# Side-chain replacements in an antibody against a CheX-like protein

The starting design is an antibody Fv modeled against a chemotaxis phosphatase CheX-like domain-containing protein from Thermodesulfobacteriota. Every structure here is computed, and every verdict on binding is a prediction from a modeled interface, not a measurement.

Target: MSTVLEALVSSVNEVIKTYTGLEPKPGKAFVRTEPTALGDVSAVNGLAGSGFTGMLTVTFSQECLFKILAVLFGNEPESLNDEVCDAAGELANQICGAFRRRFEEQGISLQAAVPVIVTGKGHSITPLCASQRMAVPFEIDGTKLVVELCLDKKNKT

Starting design: VH: QVQLVQSGAEVKKPGASVKVSCKASGYTFLEYAIHWVRQAPGQGLEWMGRIIIFFNLTKYAPRLQDRVTMTRDTSTSTVYMELSSLRSEDTAVYYCARNHFPIPESDYWGQGTTVTVSS VL: DVVMTQSPLSLPVTLGQPASISCKSSQSLLGTNGKQYLNWFQQRPGQSPRRLIYEASKRASGVPDRFSGSGSGTDFTLKISRVEAEDVGVYYCMQNRKLPWTFGQGTRLEIK

In silico complex, binder last:
């Protein structure tokens, strides 16, 4: 049982439940081997601190993102416009913040950059991590988001 | 308990601006959106726009987009709606409302603010 | 904008009798998630509006079960099974499928 895995699951649940009341259902974690994103919109937070560098990525299917934002906006979004992308970035920033807080409670201080948003069917993200990329899928009403993490210890190349 | 308390009635001349406040209490201000709806005398309801507090993200009705601004002050848990270039047809009761669409179990409305634009 | 059309606009009703209000939208209110983005509000004299129905047919908290909503797509109905004196007011349908949110013209319910 990975403390990192528990932190990811708890962080997604905290943020999504707090802002929407929706209940994400975590699936089985797996190791990512391909750069192709498992969704339509990715928000990427770089991480550094306490001897670690890495990346936390939240990837939404369009359908999942629209379900979340329908609650937040009070209407169903119609396209991946600037407002939708900004909101996706903020959700990811909140998930990243919740994750970092759980690490801080264990004496590990991580800093995060402002998230970068990547869109497009079949877009790819290649993190420059030596470590395994862990992915946790989540389901909301039959639609999907995936959170991915890689963390390298200091002095890796 | 959840409350939305709005500023008092205003009388304005055509061409002026009005800024109505809506102070929230009894809940976590950042977690909800605030919507503004107005009602002219003897008329129906008109949605003016909303602000998603946490994101500081606004959307306005197209008819009002050039004249309306919504802002928030997180230190006082207060939302403001400003309407400029007032006309007589802007005479209305202005409501703020906290709701959580499509899960509206927590709808709360302010008491309304009467804005009168003298002709 | 999605145009919401209510009928009737004036509805005199005898106490204890049923009432029915129709709402038609210029576009389907069915979302890609299968939800109907149609709401009913009540405004009693001198009060702020109150939501009665959301998602076309779900009662909001604290709303008596004599209120019911039905319909789908573009045609929706609010029914009151037995009108009480406290039901006097104006009833609005409202769509939140697309921005801007739009309301129907209102139906004034009065006791004959």

Residues are numbered sequentially along each chain, not by an antibody scheme.

Heavy I52, F54 and F55 in CDR-H2 rest on a helical target surface that includes Y19, L72, F73 and A87, while heavy R50 forms a salt bridge with target E83. The light chain holds the target loop from G74 to E78 through packing, hydrogen bonds and salt bridges.

## Step 1: heavy F55L and P102Q

Heavy F55 lies against target L72, A87 and E90, while heavy P102 in CDR-H3 only grazes target V71. Replacing both is expected to enhance affinity greatly, and the pair is carried forward.

Leucine meets target E90 and L91. Glutamine hydrogen-bonds to the target's T18 backbone and rests on T20 and G21. Its polar reach may help, though neither replacement is tested alone.

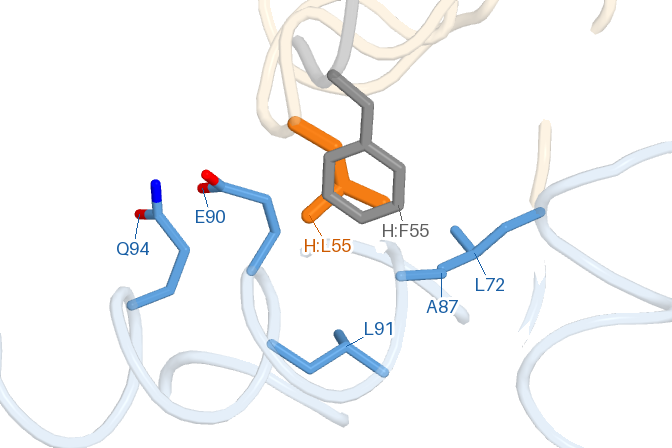
Heavy F55L, with the old side chain gray, the new one orange, and target residues including L72, E90 and L91 blue. The close-ups each come from a single predicted structure, whose polar contacts are dashed; only those that persist from model to model count as bonds in the text.

## Step 2: heavy F101M

Methionine replaces heavy F101, a CDR-H3 ring touching target L72. This is expected to reduce affinity relative to the best design so far.

The methionine contacts target G74 instead, probably a poorer hydrophobic partner because glycine has no side chain.

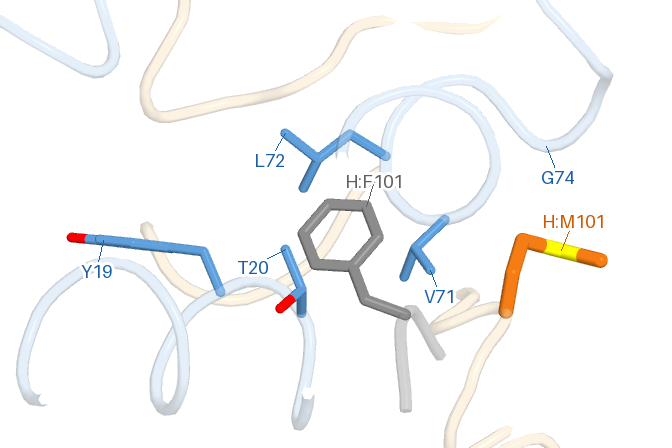
Heavy F101M near target V71, L72 and G74.

## Step 3: light G31S and N96W

Light G31 in CDR-L1 skims target E76, and light N96 in CDR-L3 hydrogen-bonds to the target's G74 backbone. Predicted affinity falls with these replacements.

Serine remains marginal, while tryptophan presses on G74 without the hydrogen bond. Losing that bond is a plausible cause, though the pair cannot be separated.

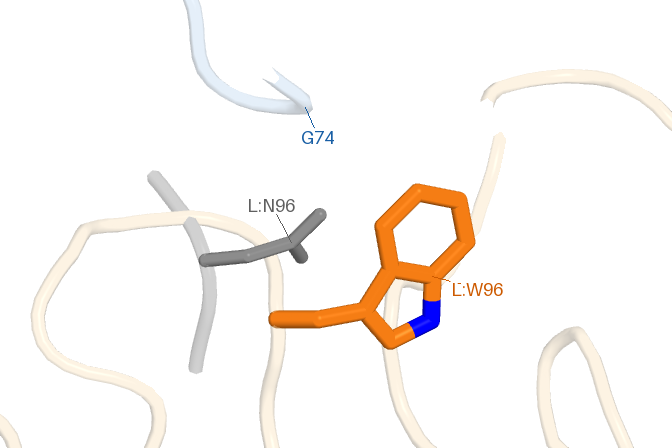
Light N96W beside target G74.

## Step 4: heavy F101L and light N96Q

These replacements alter the ring on target L72 and the amide bonded to target G74. Together they are expected to reduce affinity.

Leucine shifts to G74, as methionine does, and glutamine hardly engages the target loop. Either lost interaction could be responsible.

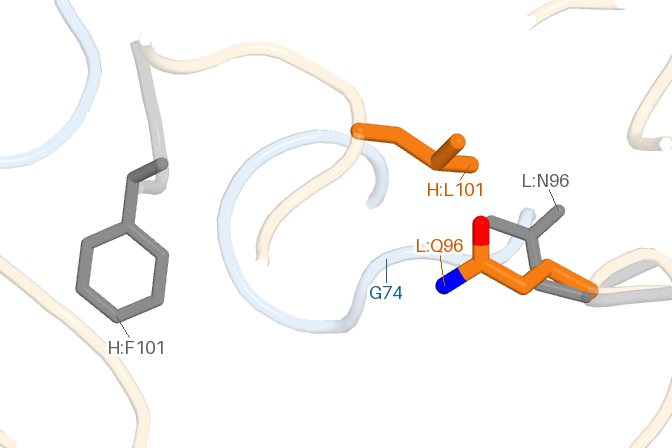
Heavy F101L and light N96Q around target G74, with the old binder overlaid on the new pose.

## Step 5: heavy F54W and light Y37W

Heavy F54 nestles among target Y19, L72, L91 and Q94, with a backbone hydrogen bond to Q94. Light Y37 in CDR-L1 leans on target E76. The double replacement lowers expected affinity.

Heavy W54 keeps its neighbors but loses the bond, while light W37 adds target A70 and N75. The larger rings may fit less well despite their wider reach.

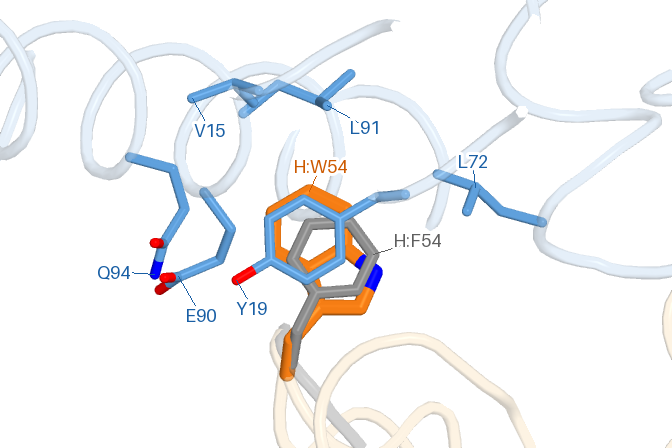
Heavy F54W among target Y19, L72, L91 and Q94.

## Step 6: heavy I52T

Threonine takes the place of heavy I52, which sits against target L72 and F73. The prediction is reduced affinity.

The smaller, more polar side chain scarcely reaches either residue, suggesting that this patch needs hydrophobic bulk.

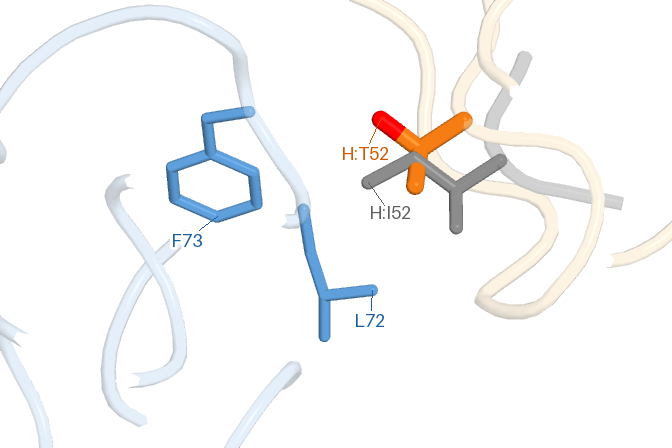
Heavy I52T facing target L72 and F73.

## Step 7: light Y37I

Light Y37, lying against target E76, becomes isoleucine. This is expected to reduce affinity sharply.

The modeled complex is too uncertain to assign new contacts. A short aliphatic branch may be unable to support the glutamate as tyrosine does, but that is conjecture.

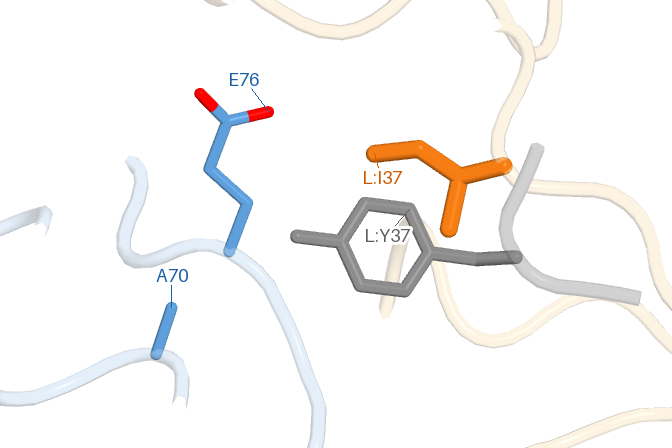
Light Y37I with target A70 and E76.

## Step 8: heavy E31V

Valine replaces heavy E31 in CDR-H1, which touches target T18 and Y19. A large drop in affinity is predicted.

Valine retains only Y19, and contacts shift in both antibody chains. Glutamate's length or charge may help position the binder.

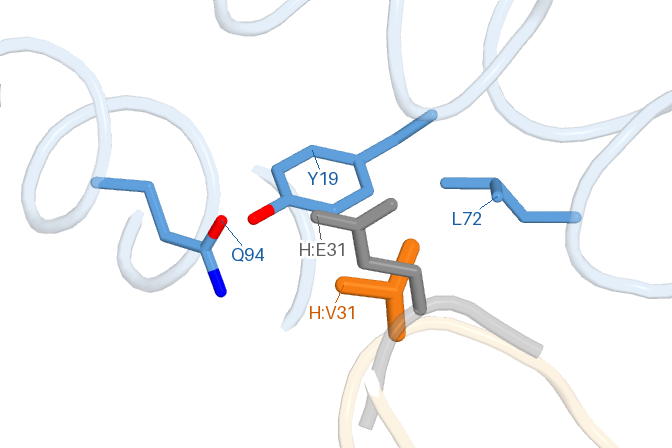
Heavy E31V near target Y19, L72 and Q94, with the old binder overlaid on the new pose.

## Step 9: heavy E31V and L57I

The same valine now accompanies a replacement of heavy L57, a CDR-H2 residue resting on target F73 and A87. Expected affinity is far below that of the best design so far.

Valine makes little contact, and isoleucine leaves F73 to lie along target E83, D86 and A87. Given step 8, valine could account for the loss.

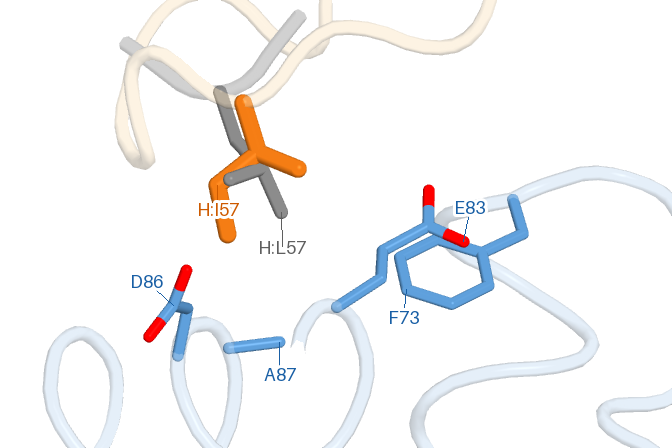
Heavy L57I near target F73, E83, D86 and A87.

## Step 10: heavy L30D and light L99T

Heavy L30 in CDR-H1 just brushes target Y19, while light L99 in CDR-L3 sits on target N75. These replacements are expected to enhance affinity substantially, and both join the best design so far.

Aspartate lies against Y19 and hydrogen-bonds to it, whereas threonine largely withdraws from N75. A carboxylate suits a tyrosine hydroxyl, offering a possible explanation, but neither contribution is isolated.

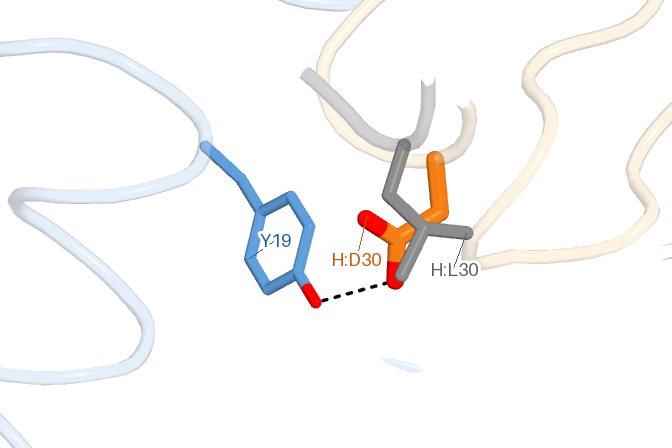
Heavy L30D beside target Y19.

## Step 11: heavy S106L

Heavy S106 in CDR-H3 has no stable contact with the target. Leucine here is expected to enhance affinity and is carried forward.

It makes no stable contact either, and some interactions elsewhere disappear, including heavy E31 with target T18. The contacts do not explain the gain.

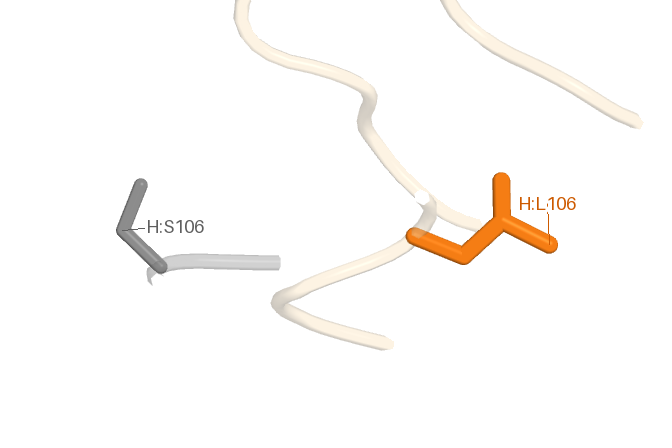
Heavy S106L, with the old binder overlaid on the new pose and no target residue close enough to draw.

## Step 12: heavy Q102S and light N96I

Heavy Q102 rests on target T20 and G21, and light N96 bonds to the target's G74 backbone. This pair reduces predicted affinity.

Serine loses steady contact, and isoleucine's side chain cannot hydrogen-bond. The result fits a role for light N96, although here, as in steps 3 and 4, another replacement clouds the inference.

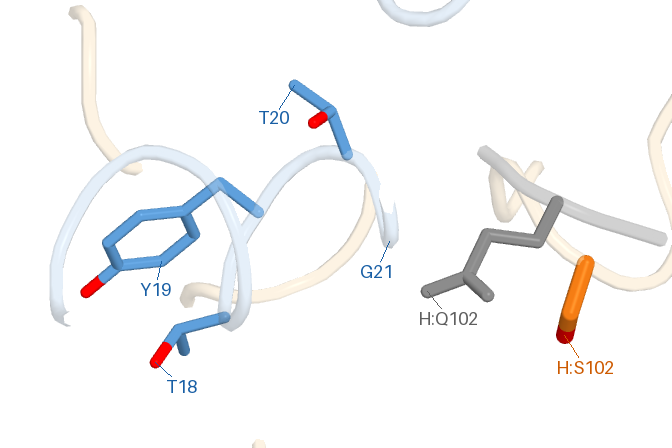
Heavy Q102S near target T18, Y19, T20 and G21.

## Step 13: heavy Q102T

Threonine replaces the same glutamine over target T20 and G21. Expected affinity is essentially unchanged, so glutamine stays.

Threonine keeps T20 alone, which suggests that the G21 contact is dispensable.

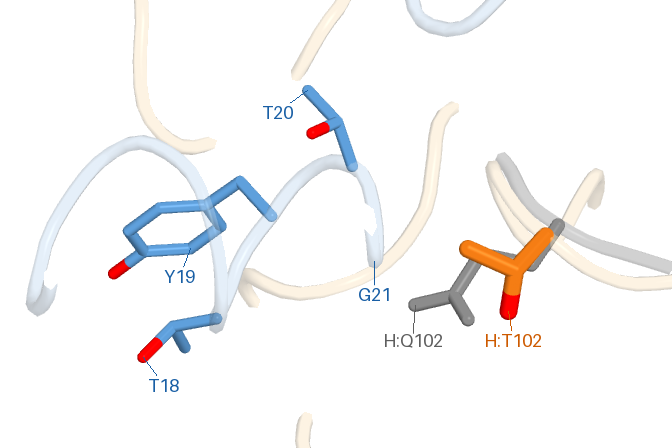
Heavy Q102T alongside target T18 through G21.

## Step 14: light N33W

Light N33 in CDR-L1 hydrogen-bonds to target E76 through backbone and side chain. Tryptophan leaves predicted affinity about level and is not adopted.

Its ring lies against target F66, K67 and E76, so added packing may offset the lost bonds.

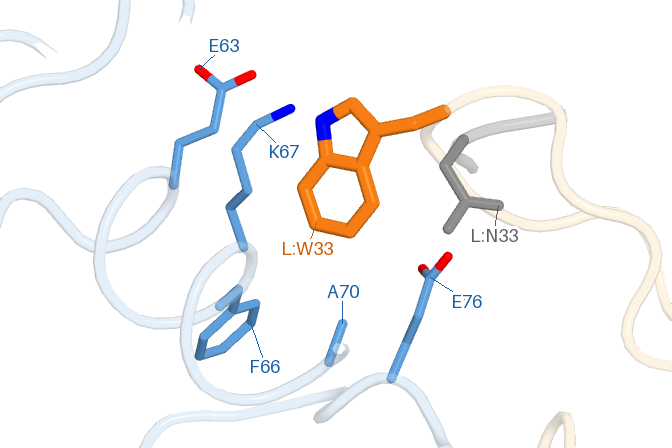
Light N33W near target F66, K67 and E76.

## Step 15: light T32N

Neighboring light T32 also bonds to target E76 through backbone and side chain. Asparagine is expected to make little difference to affinity, and threonine remains.

Only the backbone bond persists, implying that the side-chain bond adds little.

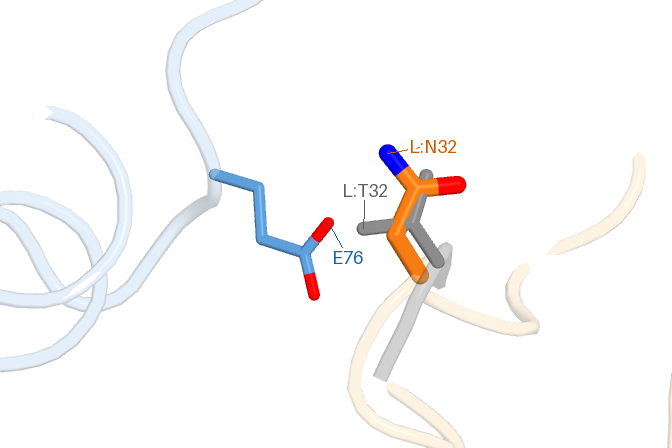
Light T32N beside target E76.

## Step 16: light T32N and K98Q

The same asparagine is paired with glutamine at light K98, a CDR-L3 residue salt-bridged to target E78. Predicted affinity holds roughly steady, and neither replacement is kept.

Asparagine again retains the backbone bond, while glutamine only skirts target N75 and E78. The salt bridge appears to matter little, perhaps because water competes for its charges.

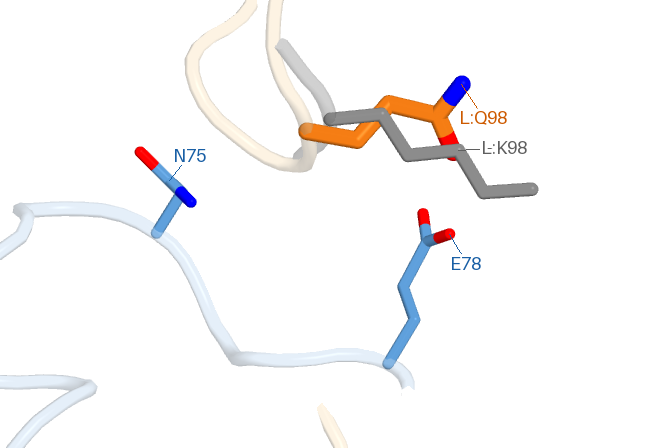
Light K98Q near target N75 and E78.

## The resulting design

The best design overall comes from step 11 and carries heavy L30D, F55L, P102Q and S106L with light L99T. Its interface is modeled with confidence, and its expected affinity is far above that of the start.

Final design: VH: QVQLVQSGAEVKKPGASVKVSCKASGYTFDEYAIHWVRQAPGQGLEWMGRIIIFLNLTKYAPRLQDRVTMTRDTSTSTVYMELSSLRSEDTAVYYCARNHFQIPELDYWGQGTTVTVSS VL: DVVMTQSPLSLPVTLGQPASISCKSSQSLLGTNGKQYLNWFQQRPGQSPRRLIYEASKRASGVPDRFSGSGSGTDFTLKISRVEAEDVGVYYCMQNRKTPWTFGQGTRLEIK

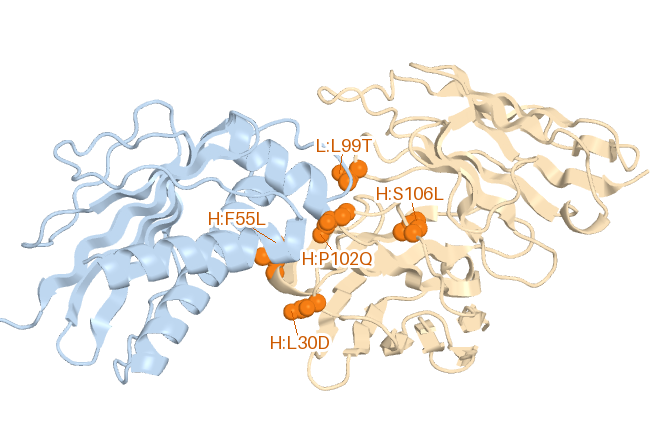
The whole final complex, with the target pale blue, the binder pale orange, and side chains that differ from the start as orange spheres.

## What this target wants

Over target L72, F73 and L91, the predictions favor closely fitted hydrophobic side chains: isoleucine at heavy 52, phenylalanine at heavy 54 and 101, and leucine at heavy 55 and 57. Around target T18 to G21, they favor polar residues: aspartate at heavy 30, glutamate at heavy 31, and glutamine or threonine at heavy 102. At target G74 and E76, they favor asparagine at light 96 and tyrosine at light 37. Leucine at heavy 106 is preferred for reasons the contacts leave open.

Evidence at heavy 30, 54, 55 and 57 and light 96 and 99 comes only from paired replacements, so it is less certain. Light 32, 33 and 98 tolerate the changes tried. The predictions argue most strongly against short, branched hydrophobic residues at heavy 31 and light 37, and also against shrinking heavy I52 to a polar residue or removing the ring of heavy F101.